# Reading a minibinder interface through its side chains

A phenylalanine sits on one of this target's helices, and with other aromatic and leucine side chains nearby it forms an oily patch. The target is a serine aminopeptidase S33 domain-containing protein from Morganellaceae, possibly a single domain of it. Every structure and binding effect here is a computed estimate that would need confirming by experiment.

Target: MGALFSFYALKNGLFAKKIISISSVCEFKYATYRAASFVNLKYKTINALYSKLEKIFRSKTIWTDFSADNKIDDVGSKIIIIHDRFDDYVDYSQSKKINDAVKDSKMISTEGLGHFKILSEDSVVKHILIEINDSDIKDRLSLMFSGN

Starting 68-residue minibinder: MGVKSIIIIILGGGKPIIIANDESSSPDPEKARAFRRIQLEAMRDVLKEEGDPENLKALKKVEELLKQ

Folding the sequences together gives this model.
Amino acid sequence: MGALFSFYALKNGLFAKKIISISSVCEFKYATYRAASFVNLKYKTINALYSKLEKIFRSKTIWTDFSADNKIDDVGSKIIIIHDRFDDYVDYSQSKKINDAVKDSKMISTEGLGHFKILSEDSVVKHILIEINDSDIKDRLSLMFSGN
Amino acid sequence: MGVKSIIIIILGGGKPIIIANDESSSPDPEKARAFRRIQLEAMRDVLKEEGDPENLKALKKVEELLKQ
């Protein structure tokens, strides 16, 4: 959910030169479904949840409005997307939807890392550092990925 | 959702903003927390409106998450 809110903020005035998205959801409905599944809601209850959220927001277009791929090309940012093809926690198709929505995008796919190990994989960290090309930020990211 | 997704935002001429997959990682943490709370309250309300005893575990889990 935090990732979708970040894309929403970008579409609402936060200017960014480049965005690096790692194993992100795209669709607000998918994210809502995953949150509902985490607390073991049944399908009937999930459908009622969708209707409740439409009433709370007074909009039926929230499923588009809050999705990362909606109007993201208008932001003008270069987007680097990193996702494991066999991620069984956030479907790879979520990152593919973001990639397909942006003309200036680059997708880096991995295999066999899944959702959790991708952030500690040396080859992935190296790709991130190349895309950032800023020594101060490289130091901070190296500390974050090394577990400090 | 308790998973880590990282969004890194690089501003023109400035330092990038590093965003992890939690409420504190958002560009606006208070709005992100409010949004999560809206979803959890909607789940609780739907579960209570249905009144199905089979949903008791789900309702308890949602109410526990709302206390955080």

The binder's first strand pairs with the target strand running from Lys17 to Ile22. Its first helix lies across target Phe28, Phe57, Leu49 and Leu53, and its second touches target Phe38 and Val39. Substitutions are always in the binder, and each variant is compared with the template, the best design so far.

## Ile10 to Leu, Asp28 to Pro

How would these substitutions change engagement with the target?

Result: Predicted engagement is about unchanged, and the template stays.

The pose shifts. Ile10 has backbone hydrogen bonds to target Lys17 and Lys18, while Leu10 only grazes target Ile22. Pro28 loosens the aspartate's contact with target Phe5. The contacts do not explain why these losses cost so little.

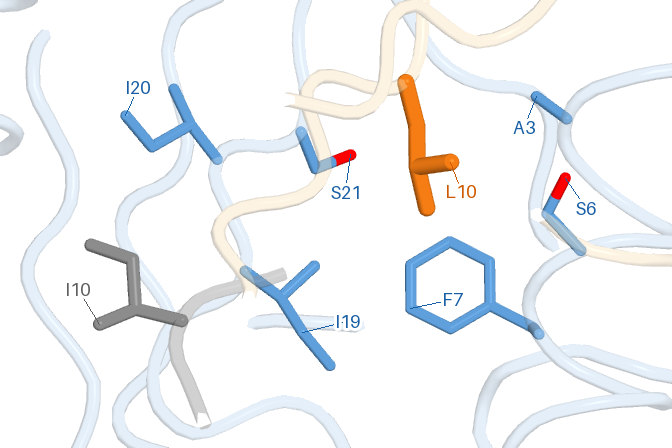
Ile10 to Leu near target Ile19, Ile20 and Ser21, with the old binder laid onto the new pose, the old side chain gray, the new one orange and target residues blue. These views use one predicted model apiece and draw its polar contacts as dashes; the description keeps to bonds found in a majority of the models.

## Ala42 to Glu

True or false: Ala42 to Glu strengthens binding.

Result: False; predicted binding gets far weaker, and the variant is dropped.

Ala42, in the first helix, rests against target Leu53. With glutamate, no reliable pose emerges. A plausible reason is the cost of stripping water from a negative charge against a greasy surface.

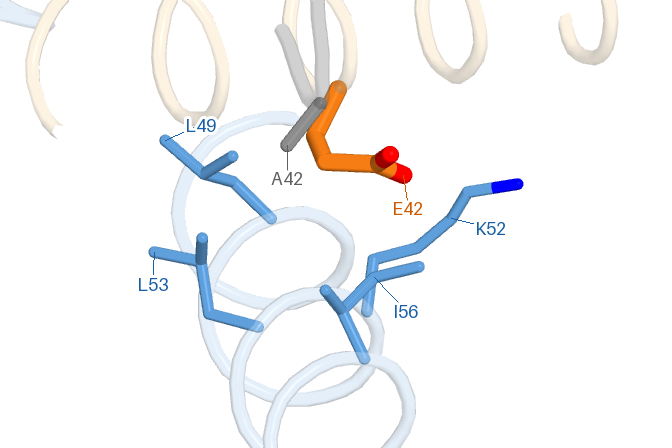
Ala42 to Glu with target Leu49, Lys52, Leu53 and Ile56.

## Lys4 to Leu

Should we expect this variant to keep, gain or lose binding?

Result: It is predicted to gain binding, and becomes the template.

At the start of the first strand, lysine and leucine both merely brush target His115, so the contacts do not explain the gain. Removing a charge from the interface's edge may help.

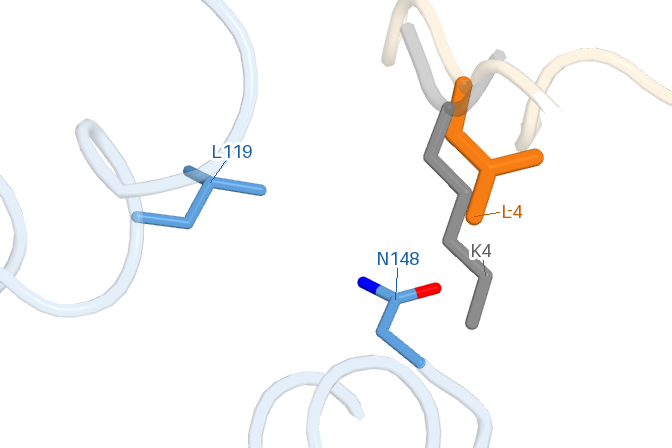
Lys4 to Leu with target Leu119 and Asn148.

## Met43 to Arg

If arginine replaced Met43, would the complex be more or less stable?

Result: Much less stable in the prediction, so methionine stays.

Both side chains reach from the first helix to target Ala35, Leu41 and Leu49. Those neighbors are nonpolar, which suits methionine but probably leaves arginine's charge without a partner. Binder Lys61 also loses its hydrogen bond to the backbone of target Phe38.

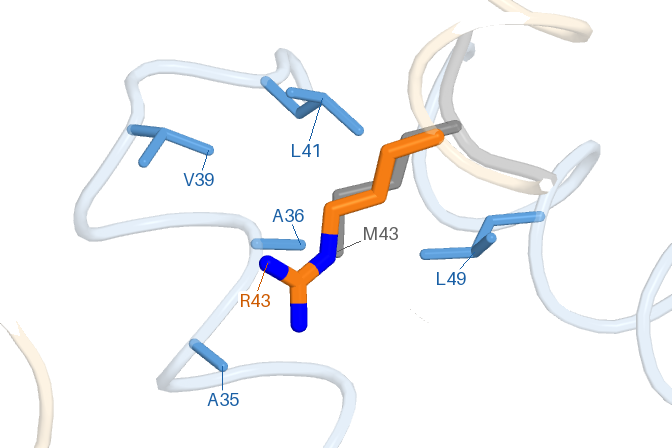
Met43 to Arg with target Ala35, Ala36, Val39, Leu41 and Leu49.

## Leu47 to Thr

What's the likely effect of Leu47 to Thr?

Result: A predicted loss in binding, so leucine is kept.

One helical turn beyond Met43, Leu47 nestles against target Leu41 and Thr45. The shorter, more polar threonine scarcely reaches either. A new hydrogen bond from binder Asn55 to target Thr45 apparently cannot compensate.

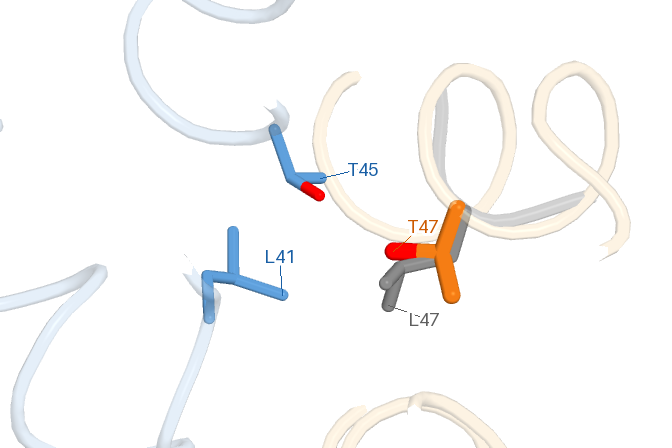
Leu47 to Thr with target Leu41 and Thr45.

## Ile8 to Arg, Leu65 to Asn

Is this variant predicted to improve on the template?

Result: No, it is roughly equal and is set aside.

Ile8, in the first strand, skims target Ile19, Ile20 and Ile22, whereas Arg8 finds no lasting partner. In the second helix, both Leu65 and Asn65 touch target Val39 lightly. The pose shifts, so this says little about whether arginine fits the original arrangement.

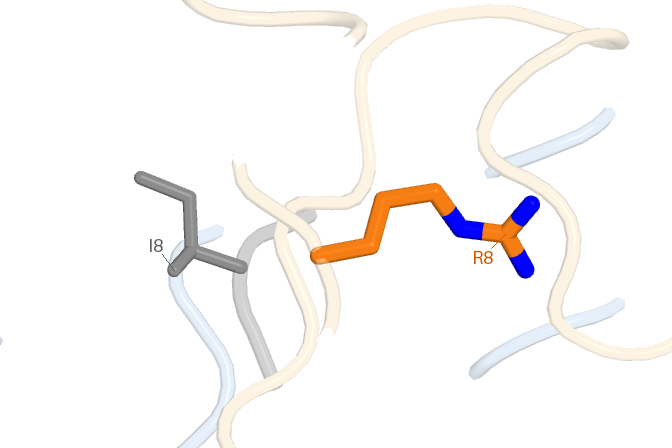
Ile8 to Arg, with the old binder laid onto the new pose and no target residue close enough to draw.

## Phe35 to Met, Gln39 to Lys

How would this pair in the first helix change engagement?

Result: It strengthens predicted engagement, and both substitutions enter the template.

Met35 keeps the phenylalanine's contacts with target Phe28, Phe57 and Phe66, giving up target Met1. Lys39 retains glutamine's hydrogen bond to target Thr32 and adds packing against target Thr32 and Phe28. Flexible methionine may settle well among the rings, and lysine offers a greasy stem with a polar tip, but their contributions cannot be separated.

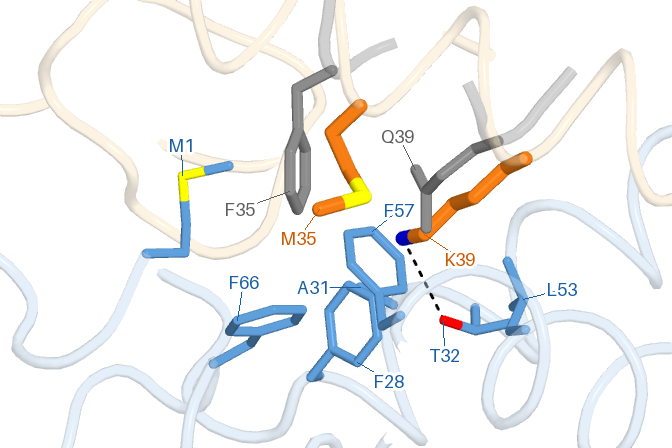
Phe35 to Met and Gln39 to Lys with target Phe28, Thr32, Phe57 and Phe66.

## Val3 to Ile, Leu4 to Asn

True or false: these substitutions strengthen binding.

Result: False; predicted binding is essentially unchanged, and neither is kept.

Ile3 lacks the backbone hydrogen bond from Val3 to target His115. Asn4 gives up leucine's packing on target Tyr89, but hydrogen-bonds to target Arg34 and the backbone of target Val25. These trades may cancel, suggesting that position 4 need not be hydrophobic.

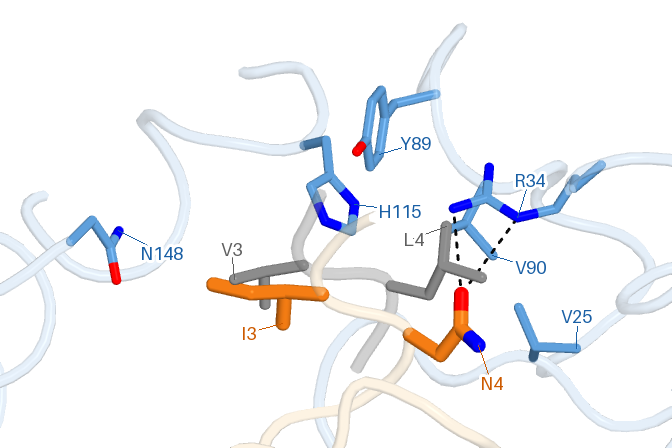
Val3 to Ile and Leu4 to Asn with target Val25, Arg34, Tyr89 and His115.

## Ile17 to Val, Lys39 to Ala

Is this variant expected to keep, gain or lose binding?

Result: It is expected to lose a great deal, and is discarded.

Val17, in the second strand, loses isoleucine's contact with target Tyr8. Ala39 is too short to reach target Phe28 or Thr32 and cannot supply the hydrogen bond. That looks like the larger loss, though neither substitution is tested alone.

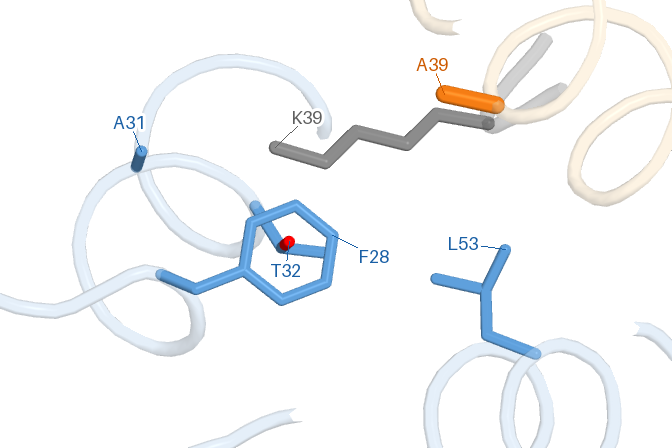
Lys39 to Ala with target Phe28, Ala31, Thr32 and Leu53.

## Ile9 to Ser, Ala42 to Ser

With these two serines, would the complex be more or less stable?

Result: About equally stable in the model, so the template stands.

In the first strand, Ser9 trades packing on target Tyr8 for a hydrogen bond to its backbone. Ser42 sits more loosely against target Leu53 than alanine does. A small, uncharged polar group seems acceptable where glutamate is not.

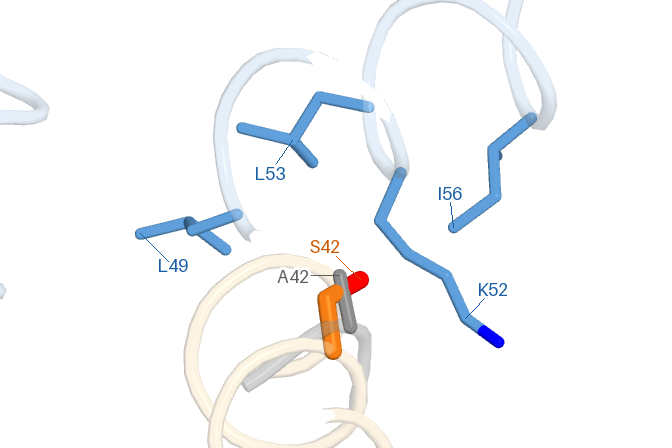
Ala42 to Ser with target Leu49, Lys52, Leu53 and Ile56.

## Ile10 to Leu, Lys31 to Phe

What's the likely effect of this combination?

Result: No real change in predicted binding, and neither is adopted.

This time Leu10 preserves the backbone bonds to target Lys17 and Lys18, losing only the contact with target Ile20. In the first helix, Phe31 meets target Leu4 and Phe66, where lysine meets target Met1. The new aromatic packing brings no net benefit in this pairing.

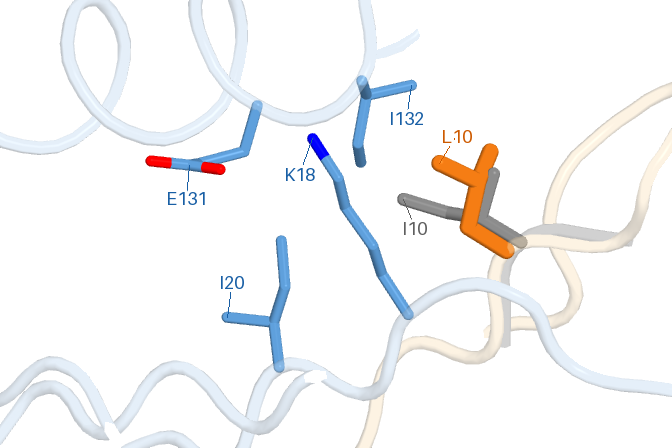
Ile10 to Leu with target Lys18, Ile20, Glu131 and Ile132.

## Lys39 to Leu, Asp45 to Tyr

Is this pair a predicted improvement on the template?

Result: No, it is a large step backward in the prediction and is dropped.

Leu39 leans on target Leu49, abandoning target Phe28 and the hydrogen bond to target Thr32. Further along the helix, Tyr45 packs against target Lys52, which aspartate only grazes. Tyrosine may share the blame, but both variants lacking the Thr32 bond fare badly, suggesting that position 39 needs a polar tip.

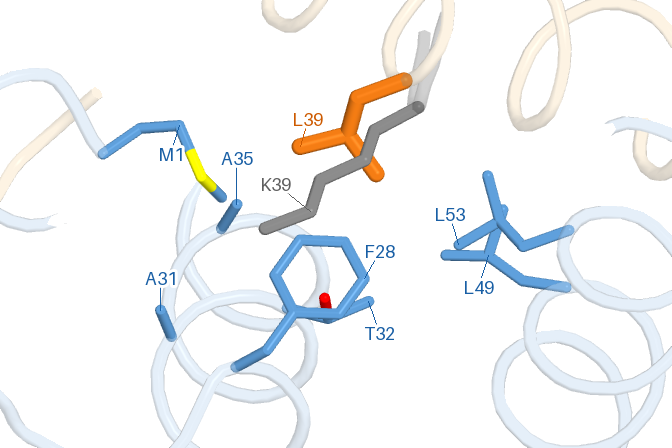
Lys39 to Leu with target Phe28, Thr32, Leu49 and Leu53.

## Leu11 to Phe, Ala42 to Gln

How would these larger side chains change engagement?

Result: They leave predicted engagement about the same and are not carried forward.

In the loop after the first strand, Phe11 adds target Phe15 and Ala16 to leucine's contact with target Leu14. Gln42 trades target Leu53 for target Lys52 and Ile56. Glutamine is about as big as glutamate, so the earlier loss probably reflects charge more than size.

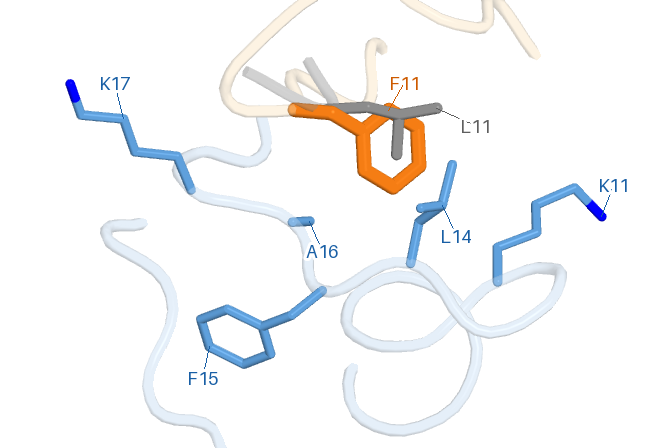
Leu11 to Phe with target Leu14, Phe15 and Ala16.

## Ser24 to Tyr, Asp28 to Gln

True or false: these loop substitutions strengthen binding.

Result: False; computed binding hardly moves, and the template is unchanged.

Tyr24 touches target Ala35, where serine touches target Phe28. Gln28 gives up the aspartate's salt bridge to target Lys11, which therefore appears dispensable.

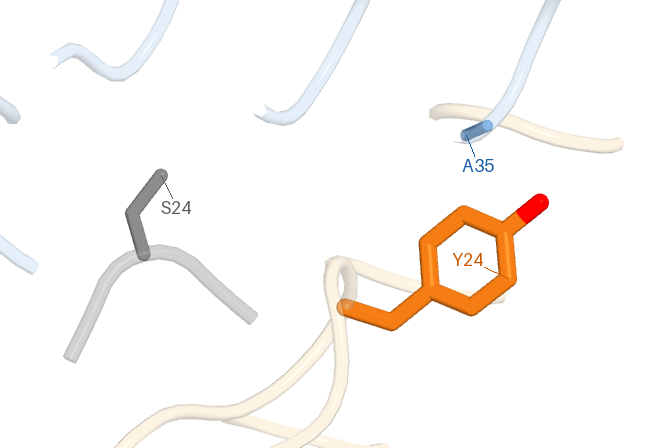
Ser24 to Tyr near target Ala35, with the old binder laid onto the new pose.

## Ile38 to Arg, Glu49 to His

Will this variant keep, gain or lose predicted binding?

Result: It is predicted to keep it, and the template stays.

Both positions are in the first helix. Arg38 loses isoleucine's packing on target Phe57, and His49 loses the salt bridge to target Lys52. They may lie near the rim, where water can accommodate such changes.

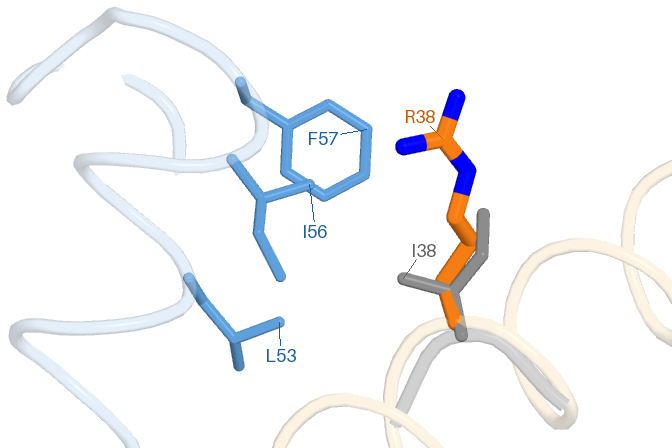
Ile38 to Arg with target Leu53, Ile56 and Phe57.

## Gly12 to Met

If methionine replaced Gly12, would the complex be more or less stable?

Result: About equally stable by prediction, so glycine remains.

This loop glycine has no persistent partner, while methionine reaches target Phe15 and Lys17. The added packing may be too exposed to matter.

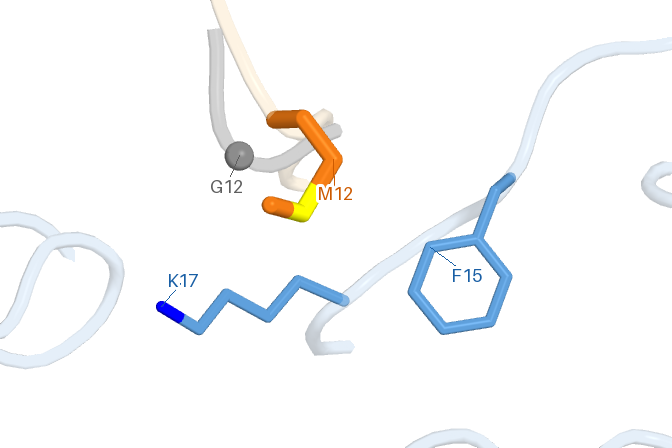
Gly12 to Met with target Phe15 and Lys17.

## Ile7 to Asn, Pro27 to Val

What's the likely effect of these substitutions?

Result: A predicted gain in binding, and both join the template.

In the first strand, Asn7 gives up isoleucine's contact with target Phe5 and lies lightly beside target Ser21 and Ser24, among others. In the loop, Val27 meets target Phe7 and Leu10, where proline meets target Leu4, Phe5 and Tyr8. The target's N-terminal segment may sit more comfortably this way, but neither substitution can claim the credit alone.

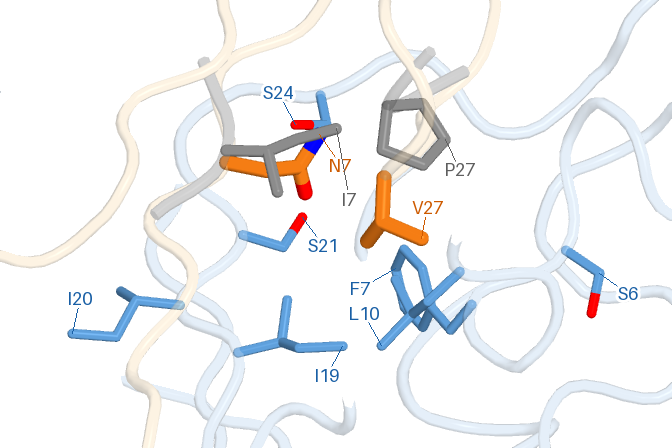
Ile7 to Asn and Pro27 to Val with target Phe7, Leu10, Ser21 and Ser24.

## Ser24 to Gly, Ser25 to Ala

Is trimming these loop serines predicted to improve on the template?

Result: No, the two designs are roughly equal, and the serines stay.

Gly24 loses the hydrogen bond to the backbone of target Phe66. Ala25 loses contact with target Phe7 but keeps its backbone pairing with target Val25. Neither hydroxyl appears essential.

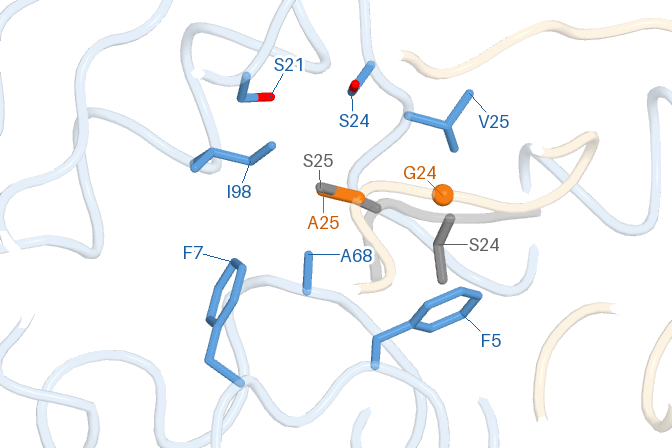
Ser24 to Gly and Ser25 to Ala with target Phe5, Phe7 and Val25.

## What this target wants from a binder

The best design carries Lys4 to Leu, Ile7 to Asn, Pro27 to Val, Phe35 to Met and Gln39 to Lys. It is predicted to bind far better than the start, with a confidently modelled interface.

Final design: MGVLSINIIILGGGKPIIIANDESSSVDPEKARAMRRIKLEAMRDVLKEEGDPENLKALKKVEELLKQ

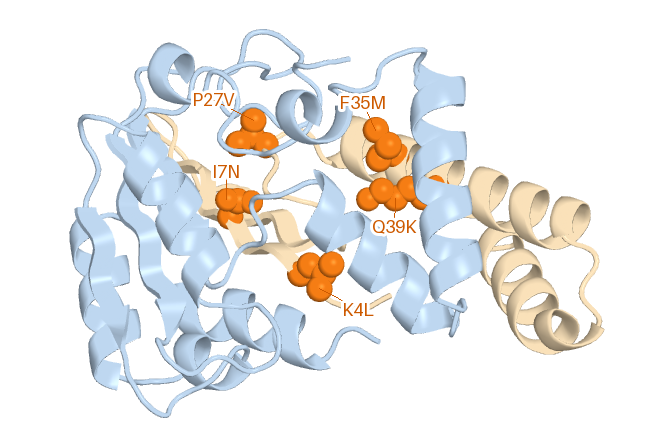
The final complex, with the target pale blue, the binder pale orange and side chains that differ from the start as orange spheres.

The predictions favor a helix whose nonpolar face matches the target's oily patch. Binder Met43 and Leu47 carry hydrophobic packing around target Leu41, and Met35 lies among target Phe28, Phe57 and Phe66. Position 39 appears to need a long side chain that can hydrogen-bond to target Thr32, as lysine and glutamine do. Position 42 accepts uncharged alanine, serine or glutamine.

In the final model, binder Ile6, Ile8 and Ile10 pair through their backbones with the target strand from Lys17 to Ile22. The predictions favor leucine over lysine at position 4, and Asn7 together with Val27. Extra loop packing brings no evident gain, and the salt bridges from binder positions 28 and 49 seem optional.

The substitutions to avoid, by these predictions, are glutamate at 42, arginine at 43, the shorter threonine at 47 and, probably, anything at 39 that gives up the hydrogen bond to target Thr32.